# Reading the Interface Between a Nanobody and a Sugar Transporter IIB Subunit

## The covered surface

The binder covers a surface made mostly of helix, greasy in the middle and positively charged along one side. Methionines supply much of the grease, lysines supply the charge, and a glycine leaves a stretch of backbone open to a partner. The protein that owns this surface is the target, a PTS sugar transporter subunit IIB from Bacillaceae, whose sequence here may be one domain of a longer chain. Proteins of this family relay a phosphoryl group during bacterial sugar uptake.

The binder is a nanobody, a single antibody domain that reaches its target mainly through three loops, CDR1, CDR2 and CDR3. Everything said here about structure and binding is a computed prediction; no assay stands behind it.

Target sequence: MKILLCCAAGMSTSIIVKKMQASAESQGKQYMIKAVDQGKAEDDIKDCDVVLLGPQIRFSLPRFQELGKQYNVPVEVINQMHYGMCNGEAILQHAESMVSKA

Starting nanobody sequence: QVQLVETGGGLVQAGGSLRLSCAASGNIFSLSNMGWYRQAPGKQRELVAAILISGTTDYADSVQGRFTISRDNAKNAVYLQMNSLTPEDTAVYFCNALDIYRGPPEKFYDYWGQGTQVTVSS

Folding the sequences together gives this model.
């Protein structure tokens, strides 16, 4: 599974990616988890399974959902509590739930 | 070196209340996002309440309206008030302090307590 994270700032995102990768590895899962700035997301959205937006860019959700429809890629916003606590396990579970709905 | 200690757990009847406390030996709570996690037997650990450095609070849906997180920076402590408890709230409760604000941007420090058991009987 390929997961794309889009956030305004790269530093918190790298912590979240690291914790999500650790959670996936502990479960024996080999996911590709990539973080990009929102300005570069259009290049990557067509090649991923799900997109998660940082809560700081929630206002961009309609634009990213419209773009995701073109490629059948679901887009949702990360829970603010999970983002603030860098809860990679919960964010990974969120991404997994998005695929099972599709 | 920072140590977190949870207290206030125990056995309580359904419908009852408990107040958990998390205290630290160092001055970290005013500079950290704080969370309460719980882990029931055979389940994954879940974040149930958070209070960010800004003062913003948020809760898991399963505890919204029943649990209240608060912080007292003068006492270097964080609290979880748990009301209207049900047997499904039975778990070990862990305090977590996440410090991502003091170091270089890519550094973070994650502090955990040893946990306190909460058991809710029917």
């Amino acid at each position: 599974m390929k997961i794309l994270l889009c956030c305004a700032a790269g530093m918190s995102t790298s912590i979240i990616v690291k914790k999500m990768q650790a959670s996936a590895e502990s479960q024996g899962k080999q996911y590709m988890i990539k973080a990009v700035d929102q300005g570069k997301a259009e290049d990557d959205i067509k090649d991923c399974d799900v997109v998660l937006l940082g809560p700081q860019i929630r206002f961009s959700l309609p634009r990213f959902q419209e773009l995701g429809k073109q490629y059948n890629v679901p887009v949702e916003v990360i829970n603010q509590m999970h983002y603030g606590m860098c809860n990679g396990e919960a964010i990974l579970q969120h991404a997994e739930s998005m695929v099972s709905k599709a | 070196q920072v140590q977190l200690v949870e207290t206030g757990g125990g056995l309580v009847q359904a419908g009852g209340s408990l107040r958990l406390s998390c205290a630290a030996s160092g001055n970290i709570f005013s500079l950290s996002n704080m969370g309460w996690y719980r882990q029931a037997p055979g389940k994954q650990r879940e974040l149930v309440a958070a209070i960010l450095i800004s003062g913003t609070t948020d809760y898991a849906d399963s505890v919204q309206g029943r649990f209240t997180i608060s912080r007292d920076n003068a006492k270097n402590a964080v609290y979880l008030q748990m009301n209207s408890l049900t047997p499904e709230d039975t778990a070990v409760y862990f305090c977590n302090a996440l410090d991502i604000y003091r170091g270089p941007p890519e550094k973070f420090y994650d502090y955990w307590g040893q946990g306190t058991q909460v058991t809710v009987s029917s």

Residues are numbered sequentially along each chain, so binder positions do not follow the usual antibody schemes.

In the starting model, the binder divides the surface among its loops. Asn33 in CDR1 uses its side chain to hydrogen-bond to the backbone of the target's Gly84. Leu47, in the framework, and Ala50, in CDR2, both rest against the target's Met81 and Met85. Leu52 sits over Gly84, and Asp58, at the far end of CDR2, lies against Met81. CDR3 covers the rest: Leu98 meets Met85 and Cys86, Ile100 meets Ile15, Pro105 meets Met11, and Phe108 spans Ile15 and Lys19. Asp110 forms a salt bridge with Lys19. This design is the first incumbent, the one each mutation must beat.

## The CDR1 floor, the CDR3 tip and the edge of CDR2

Step 1 is G35N, in CDR1. With G35N, the predicted hold of the binder on the target loosens, and the incumbent stays. Gly35 makes only slight contact with the target's Met85. With asparagine there, the model no longer settles on a placement that can be trusted, so no new contacts can be read. A likely reason is size: glycine has no side chain, and asparagine brings a polar one to a tight spot beside a greasy methionine.

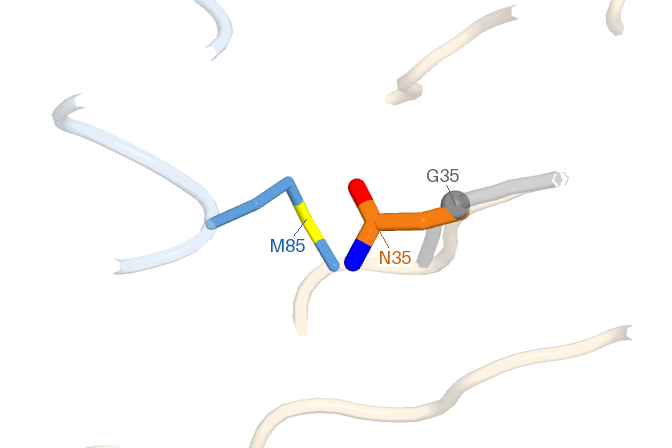
Close-up of G35N laid onto the earlier design's pose, with the old side chain in gray, the new one in orange and the target's Met85 in blue. Only one of the repeated predictions is pictured each time, with dashes for its possible hydrogen bonds; the text follows the consensus of the predictions, so the two can differ.

Step 2 is I100M, in CDR3. The CDR3 mutation I100M in the binder is predicted to leave binding to the target about as it is, and the incumbent stays. Ile100 lies against the target's Ile15, and Met100 does the same. Both side chains are hydrophobic and of similar bulk, which probably explains why the exchange costs nothing and gains nothing here.

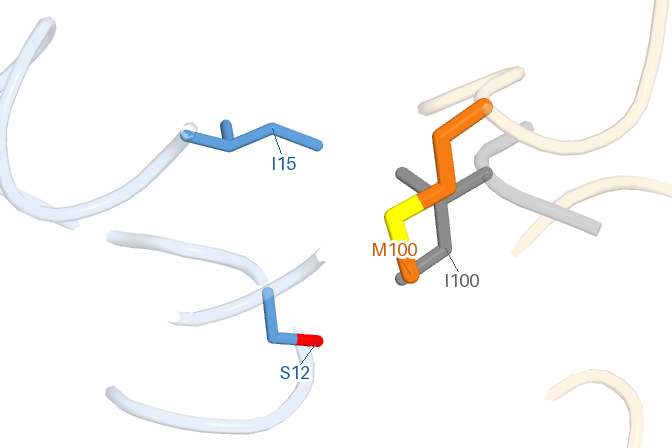
Close-up of I100M, with the target's Ser12 and Ile15 drawn.

Step 3 pairs N33Q in CDR1 with D58E in CDR2. Relative to the incumbent, the pair is predicted to weaken the association with the target, so neither mutation is kept. Before the change, Asn33 holds the backbone of Gly84 and Asp58 lies against Met81. Afterwards the model offers no dependable placement for either residue. Each mutation keeps the chemical group and lengthens the side chain, so added length may be the problem, but the two arrive together and the blame cannot be divided.

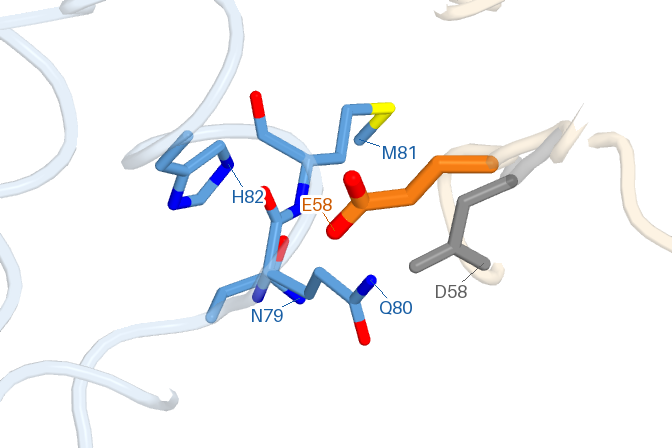
Close-up of D58E laid onto the earlier design's pose, with the target's Asn79, Gln80, Met81 and His82 drawn.

## The Ile15 and Lys19 patch, and CDR1 again

Step 4 is F108Y, in CDR3. With F108Y, the predicted hold of the binder on the target tightens, and the mutation is carried forward. Phe108 covers Ile15 and Lys19 on the target, and Tyr108 covers the same two residues. The listed contacts therefore do not show where the gain comes from. One inference is that a ring with some polarity suits a patch that is half greasy and half charged better than a purely hydrophobic ring does.

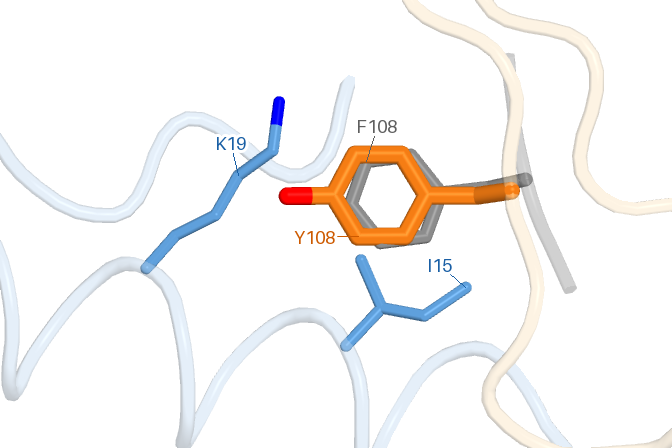
Close-up of F108Y, with the target's Ile15 and Lys19 drawn.

Step 5 is G35K. The CDR1 mutation G35K in the binder is predicted to weaken binding to the target by a large margin, and the incumbent stays. The glycine it replaces has only a light brush with Met85. Lysine is long and charged, and once again the model finds no reliable placement from which to read contacts. The inference from step 1 still fits, since this position seems to have little room for a side chain, least of all a large charged one.

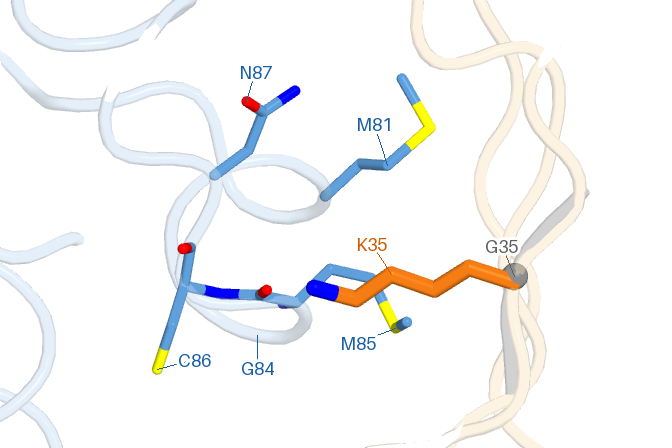
Close-up of G35K laid onto the earlier design's pose, with the target's Met81, Gly84, Met85, Cys86 and Asn87 drawn.

Step 6 combines three mutations, N33E in CDR1 with P105T and D110S in CDR3. Relative to the incumbent, the set is predicted to weaken the association with the target severely, and none of it is kept. Three contacts are at stake: Asn33 with the backbone of Gly84, Pro105 with Met11, and Asp110 with Lys19 through a salt bridge. The model gives no trustworthy placement for any of the replacements. Serine carries no charge, so it cannot form a salt bridge with Lys19, which may be part of the damage. How much each mutation contributes stays unknown.

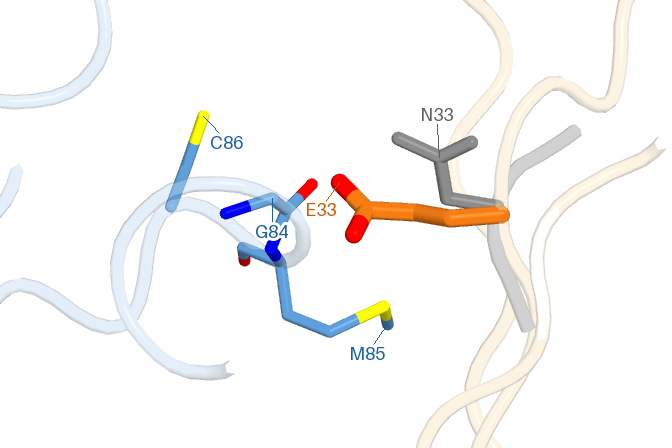
Close-up of N33E laid onto the earlier design's pose, with the target's Gly84, Met85 and Cys86 drawn.

## CDR2 beside Met81

Step 7 joins D58I in CDR2 with G103L in CDR3. With D58I and G103L, the predicted hold of the binder on the target is essentially unchanged, and neither is kept. Ile58 reaches both Gln80 and Met81, where Asp58 met only Met81. Leu103 makes no lasting contact, although Gly103 had a faint one with Met11. Elsewhere the binder's Leu47 picks up His82, while Gln44 loses a hydrogen bond to the target's Glu89 and Ala50 lets go of Met81. The small gains and losses may offset one another, but the pairing hides what isoleucine does alone.

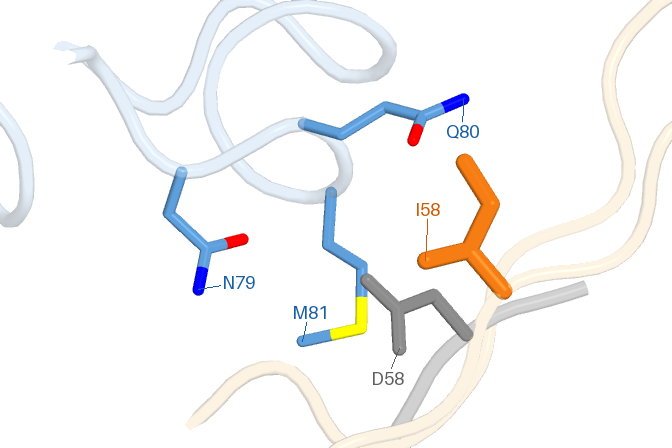
Close-up of D58I, with the target's Asn79, Gln80 and Met81 drawn.

Step 8 is S54N, also in CDR2. The CDR2 mutation S54N in the binder is predicted to leave binding to the target much as it is, and the incumbent stays. Neither Ser54 nor Asn54 has a lasting contact with the target, and exchanging one small polar residue for another away from the surface would be expected to matter little. Ala50 does lose its contact with Met81 in this model, yet the prediction hardly moves, so that contact may be a minor one.

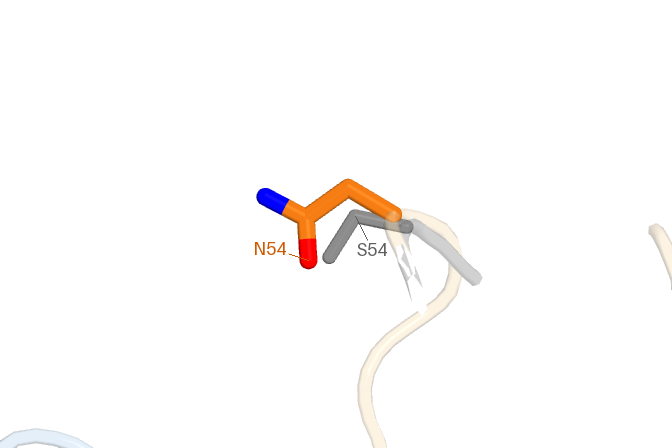
Close-up of S54N, where no target residue is close enough to be drawn.

Step 9 is D58G. Relative to the incumbent, D58G is predicted to strengthen the association with the target, and the mutation is carried forward. This may look odd, because Asp58 lies against Met81 and Gly58 only grazes it: the design improves while giving up contact. A plausible reading is that a negative charge is poorly matched to a greasy methionine, so removing the charge is worth more than the contact it made.

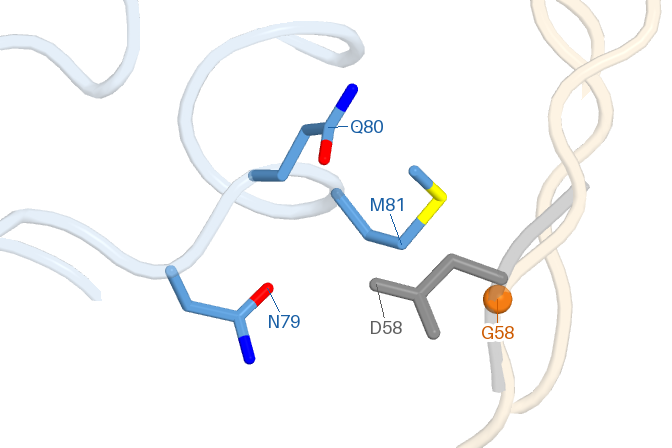
Close-up of D58G, with the target's Asn79, Gln80 and Met81 drawn.

## The CDR3 ring and the two ends of CDR2

Step 10 is Y108W, in CDR3. With Y108W, the predicted hold of the binder on the target is about the same, and the incumbent keeps its tyrosine. Tyr108 covers Ile15 and Lys19; Trp108 covers both and also reaches Lys18. The larger ring touches more of the target without a predicted benefit. Tryptophan is also aromatic with some polarity, so its equal standing with tyrosine agrees with the inference from step 4.

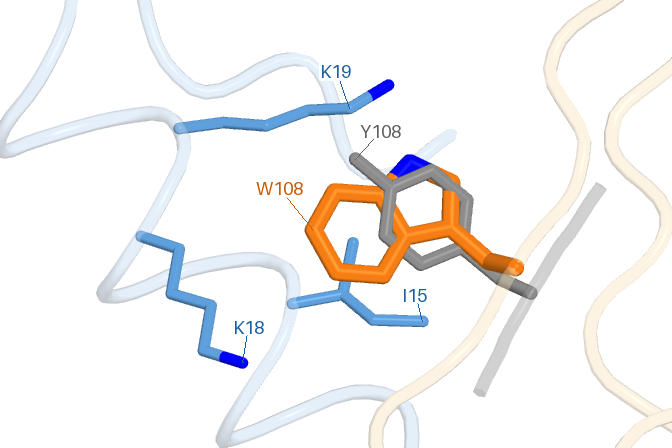
Close-up of Y108W, with the target's Ile15, Lys18 and Lys19 drawn.

Step 11 brings three mutations at once, G58F in CDR2 with I100M and K107R in CDR3. Together they are predicted to strengthen binding to the target, and all three are carried forward. Phe58 now lies against Gln80 and Met81, filling a place that glycine left nearly empty. Met100 touches Met11, Ser12, Ile15 and Cys86, where Ile100 met Ile15 alone. Position 107 has no lasting contact before or after. The binder's Gln44 loses its hydrogen bond to Glu89, evidently without spoiling the result. Greasy, flexible or aromatic side chains suit a methionine-rich surface, which is a fair inference for Phe58 and Met100 together. No variant separates them, though I100M alone made no difference in the earlier background of step 2.

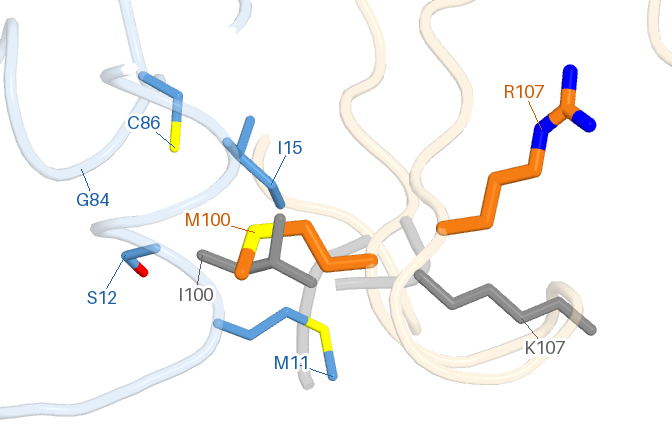
Close-up of I100M and K107R, with the target's Met11, Ser12, Ile15, Gly84 and Cys86 drawn.

Step 12 is T57A, next door in CDR2. Relative to the incumbent, T57A is not predicted to alter the association with the target appreciably, and it is not kept. Neither Thr57 nor Ala57 has a lasting contact with the target. Trimming a side chain that does no work at the interface would be expected to change little.

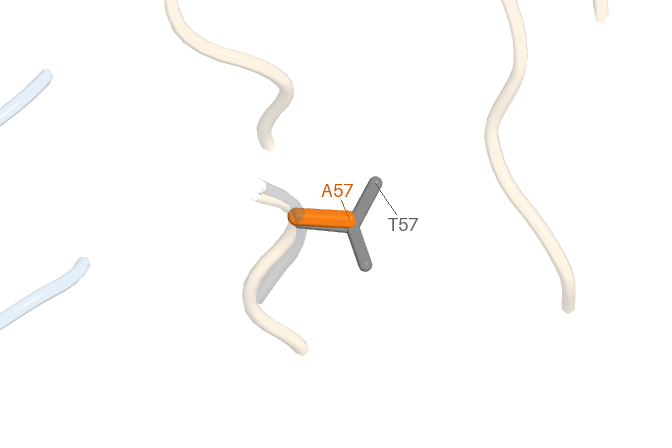
Close-up of T57A, where no target residue is close enough to be drawn.

## CDR3 over Met11 and Ser14

Step 13 pairs D99R with E106D, both in CDR3. With D99R and E106D, the predicted hold of the binder on the target tightens, and both are carried forward. Position 99 has no lasting contact with either residue. Position 106 changes a great deal. Glu106 only skims Lys18, whereas Asp106 sits against Met11 and Ser14, hydrogen-bonds with Ser14, and forms a second hydrogen bond to Lys18 through its own backbone. The shorter acid may simply fit more closely here. The new contacts all point to E106D, but the two mutations are never tried apart, so a share for D99R cannot be excluded.

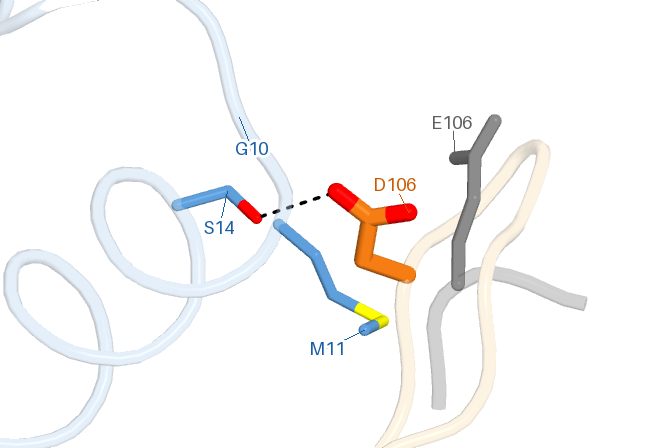
Close-up of E106D, with the target's Gly10, Met11 and Ser14 drawn.

Step 14 is Y101V, nearer the start of CDR3. The CDR3 mutation Y101V in the binder is predicted to leave binding to the target about as it is, and the incumbent stays. Tyr101 makes light contact with Met11, and so does Val101. With so little resting on this side chain, the loss of a large aromatic ring appears to cost nothing.

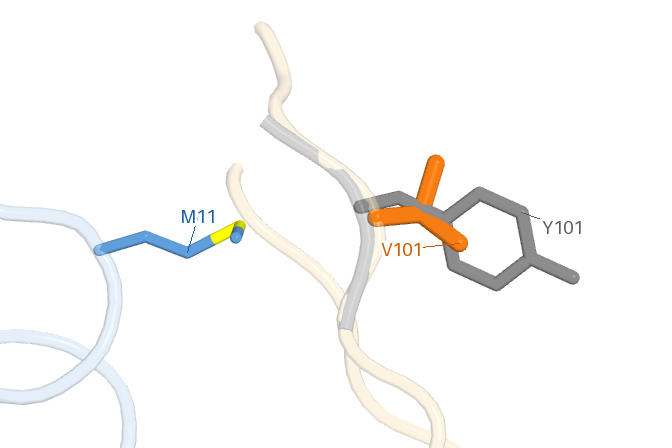
Close-up of Y101V, with the target's Met11 drawn.

## The Gly84 backbone, the lysine edge and Met81

Step 15 is N33V, in CDR1. Relative to the incumbent, N33V is predicted to weaken the association with the target, and asparagine stays. Val33 finds a hydrophobic contact with Met85, and the binder's Arg45 even gains a salt bridge with Glu89. Against that, the hydrogen bond to the Gly84 backbone disappears, and Ala50 loses Met81. Valine's side chain cannot hydrogen-bond, and the likeliest inference is that the new contacts do not make up for that loss.

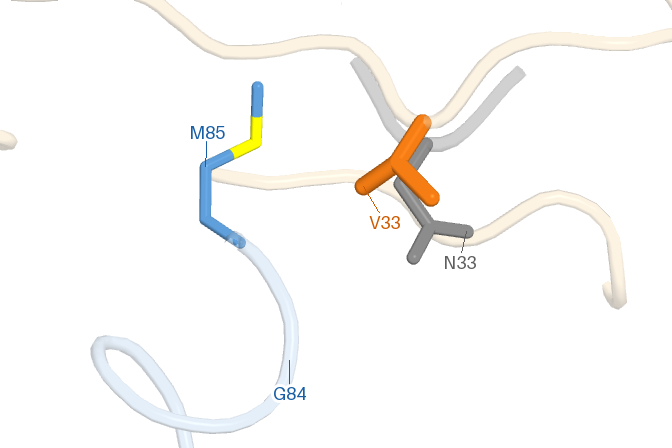
Close-up of N33V, with the target's Gly84 and Met85 drawn.

Step 16 is Y108M, in CDR3. With Y108M, the predicted hold of the binder on the target loosens, and the incumbent stays. Met108 still lies against Ile15 and Lys19, just as Tyr108 does, so a list of neighbors alone would miss the difference. Nearby, Asp106 loses its backbone hydrogen bond to Lys18. Methionine is greasy but has no ring, which suggests that aromaticity matters at this position.

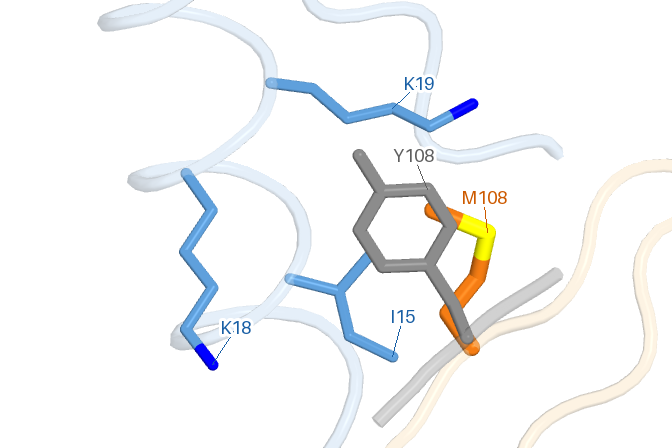
Close-up of Y108M, with the target's Ile15, Lys18 and Lys19 drawn.

Step 17 is Y108D. The CDR3 mutation Y108D in the binder is predicted to weaken binding to the target drastically, and the incumbent stays. Asp108 keeps no lasting contact with the target. The damage spreads, too: Met100 loses Ile15, and Asp106 loses both Met11 and its hydrogen bond to Ser14. An acid might seem a natural partner for the nearby lysines, but aspartate is small and charged and cannot replace a ring against Ile15, which probably accounts for much of the loss.

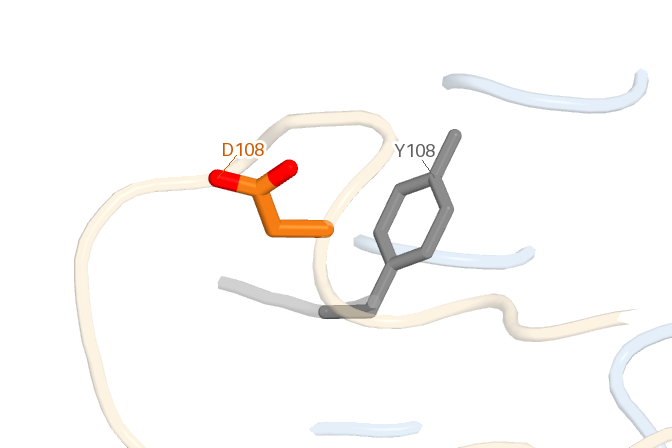
Close-up of Y108D with the old binder laid onto the new pose, where no target residue is close enough to be drawn.

Step 18 is D110N, at the end of CDR3. Relative to the incumbent, D110N is predicted to weaken the association with the target, and aspartate stays. Asp110 forms a salt bridge with Lys19, while Asn110 has only a glancing contact with it. The two side chains are nearly the same size, so the missing negative charge is the natural explanation.

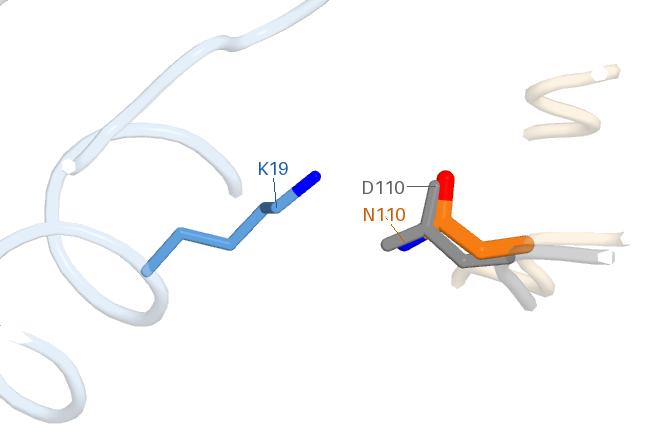
Close-up of D110N, with the target's Lys19 drawn.

Step 19 is F58Y, in CDR2. With F58Y, the predicted hold of the binder on the target stays about the same, and phenylalanine is kept. Phe58 and Tyr58 both lie against Gln80 and Met81. The ring is common to both, and the added hydroxyl brings no new contact, which fits a result that hardly moves.

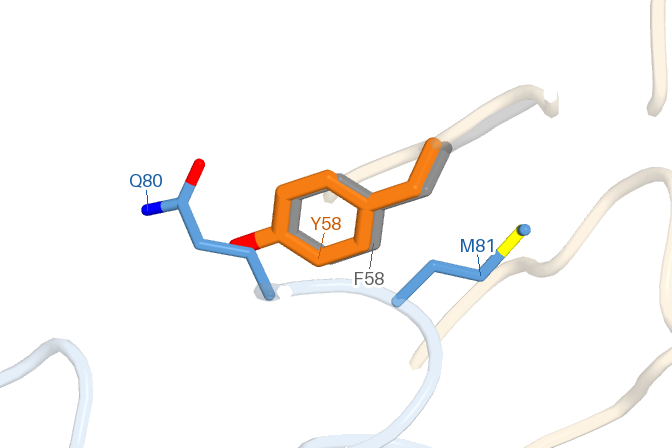
Close-up of F58Y, with the target's Gln80 and Met81 drawn.

The overall best is therefore the incumbent that comes out of step 13. It differs from the starting nanobody by D58F, D99R, I100M, E106D, K107R and F108Y, and it is predicted to bind far better than that start.

Final nanobody sequence: QVQLVETGGGLVQAGGSLRLSCAASGNIFSLSNMGWYRQAPGKQRELVAAILISGTTFYADSVQGRFTISRDNAKNAVYLQMNSLTPEDTAVYFCNALRMYRGPPDRYYDYWGQGTQVTVSS

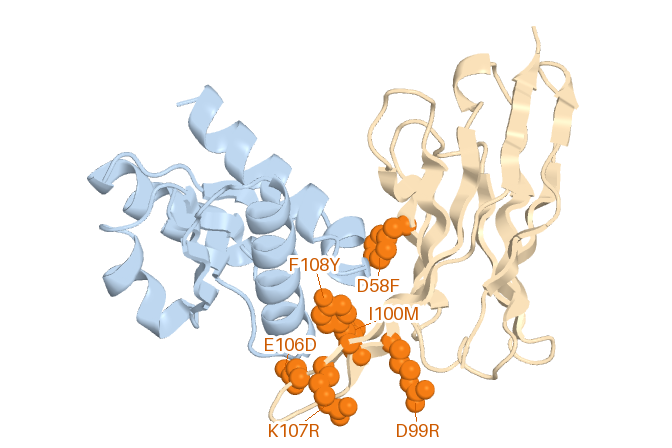
The whole final complex, with the target in pale blue, the binder in pale orange and the side chains that differ from the start shown as orange spheres.

## What this target wants from a binder

The predictions favor a binder that treats this surface as three neighboring zones.

At the Gly84 backbone, they favor a side chain that can hydrogen-bond, and asparagine at binder position 33 is the best one tried. Valine gains grease and still loses ground. Glutamine and glutamate appear only in combinations that fare worse, so the verdict on them is less certain. Just beside it, position 35 is best left as glycine, since both asparagine and lysine there are predicted to hurt.

Over the methionines, the predictions favor uncharged side chains. At position 58, swapping aspartate for glycine helps by itself, and the later move to phenylalanine comes with a further gain shared with two other mutations. Tyrosine does equally well there, while isoleucine, tested only beside G103L, shows no advantage over aspartate. In CDR3, methionine at position 100 belongs to the best design and touches both Met11 and Ile15, but its own share of the gain is unproven.

Along the lysine edge, the predictions favor a division of labor. Position 108 wants an aromatic ring against Ile15 and Lys19: tyrosine and tryptophan are about equal, phenylalanine is somewhat behind, methionine is worse than tyrosine, and aspartate is much worse. Position 110 wants the negative charge of aspartate to pair with Lys19. Position 106 appears to prefer aspartate to glutamate, with contacts to Met11, Ser14 and Lys18, although that change is tested only alongside D99R.

Two broader habits follow. Contact alone is a poor guide: D58G improves the prediction while touching less, and Y108W touches more without improving it. And positions that do not reach the target, such as 54 and 57, offer little to gain from the swaps tried here. The predictions favor putting effort where a side chain meets the target, and matching its charge, polarity and shape to what lies opposite.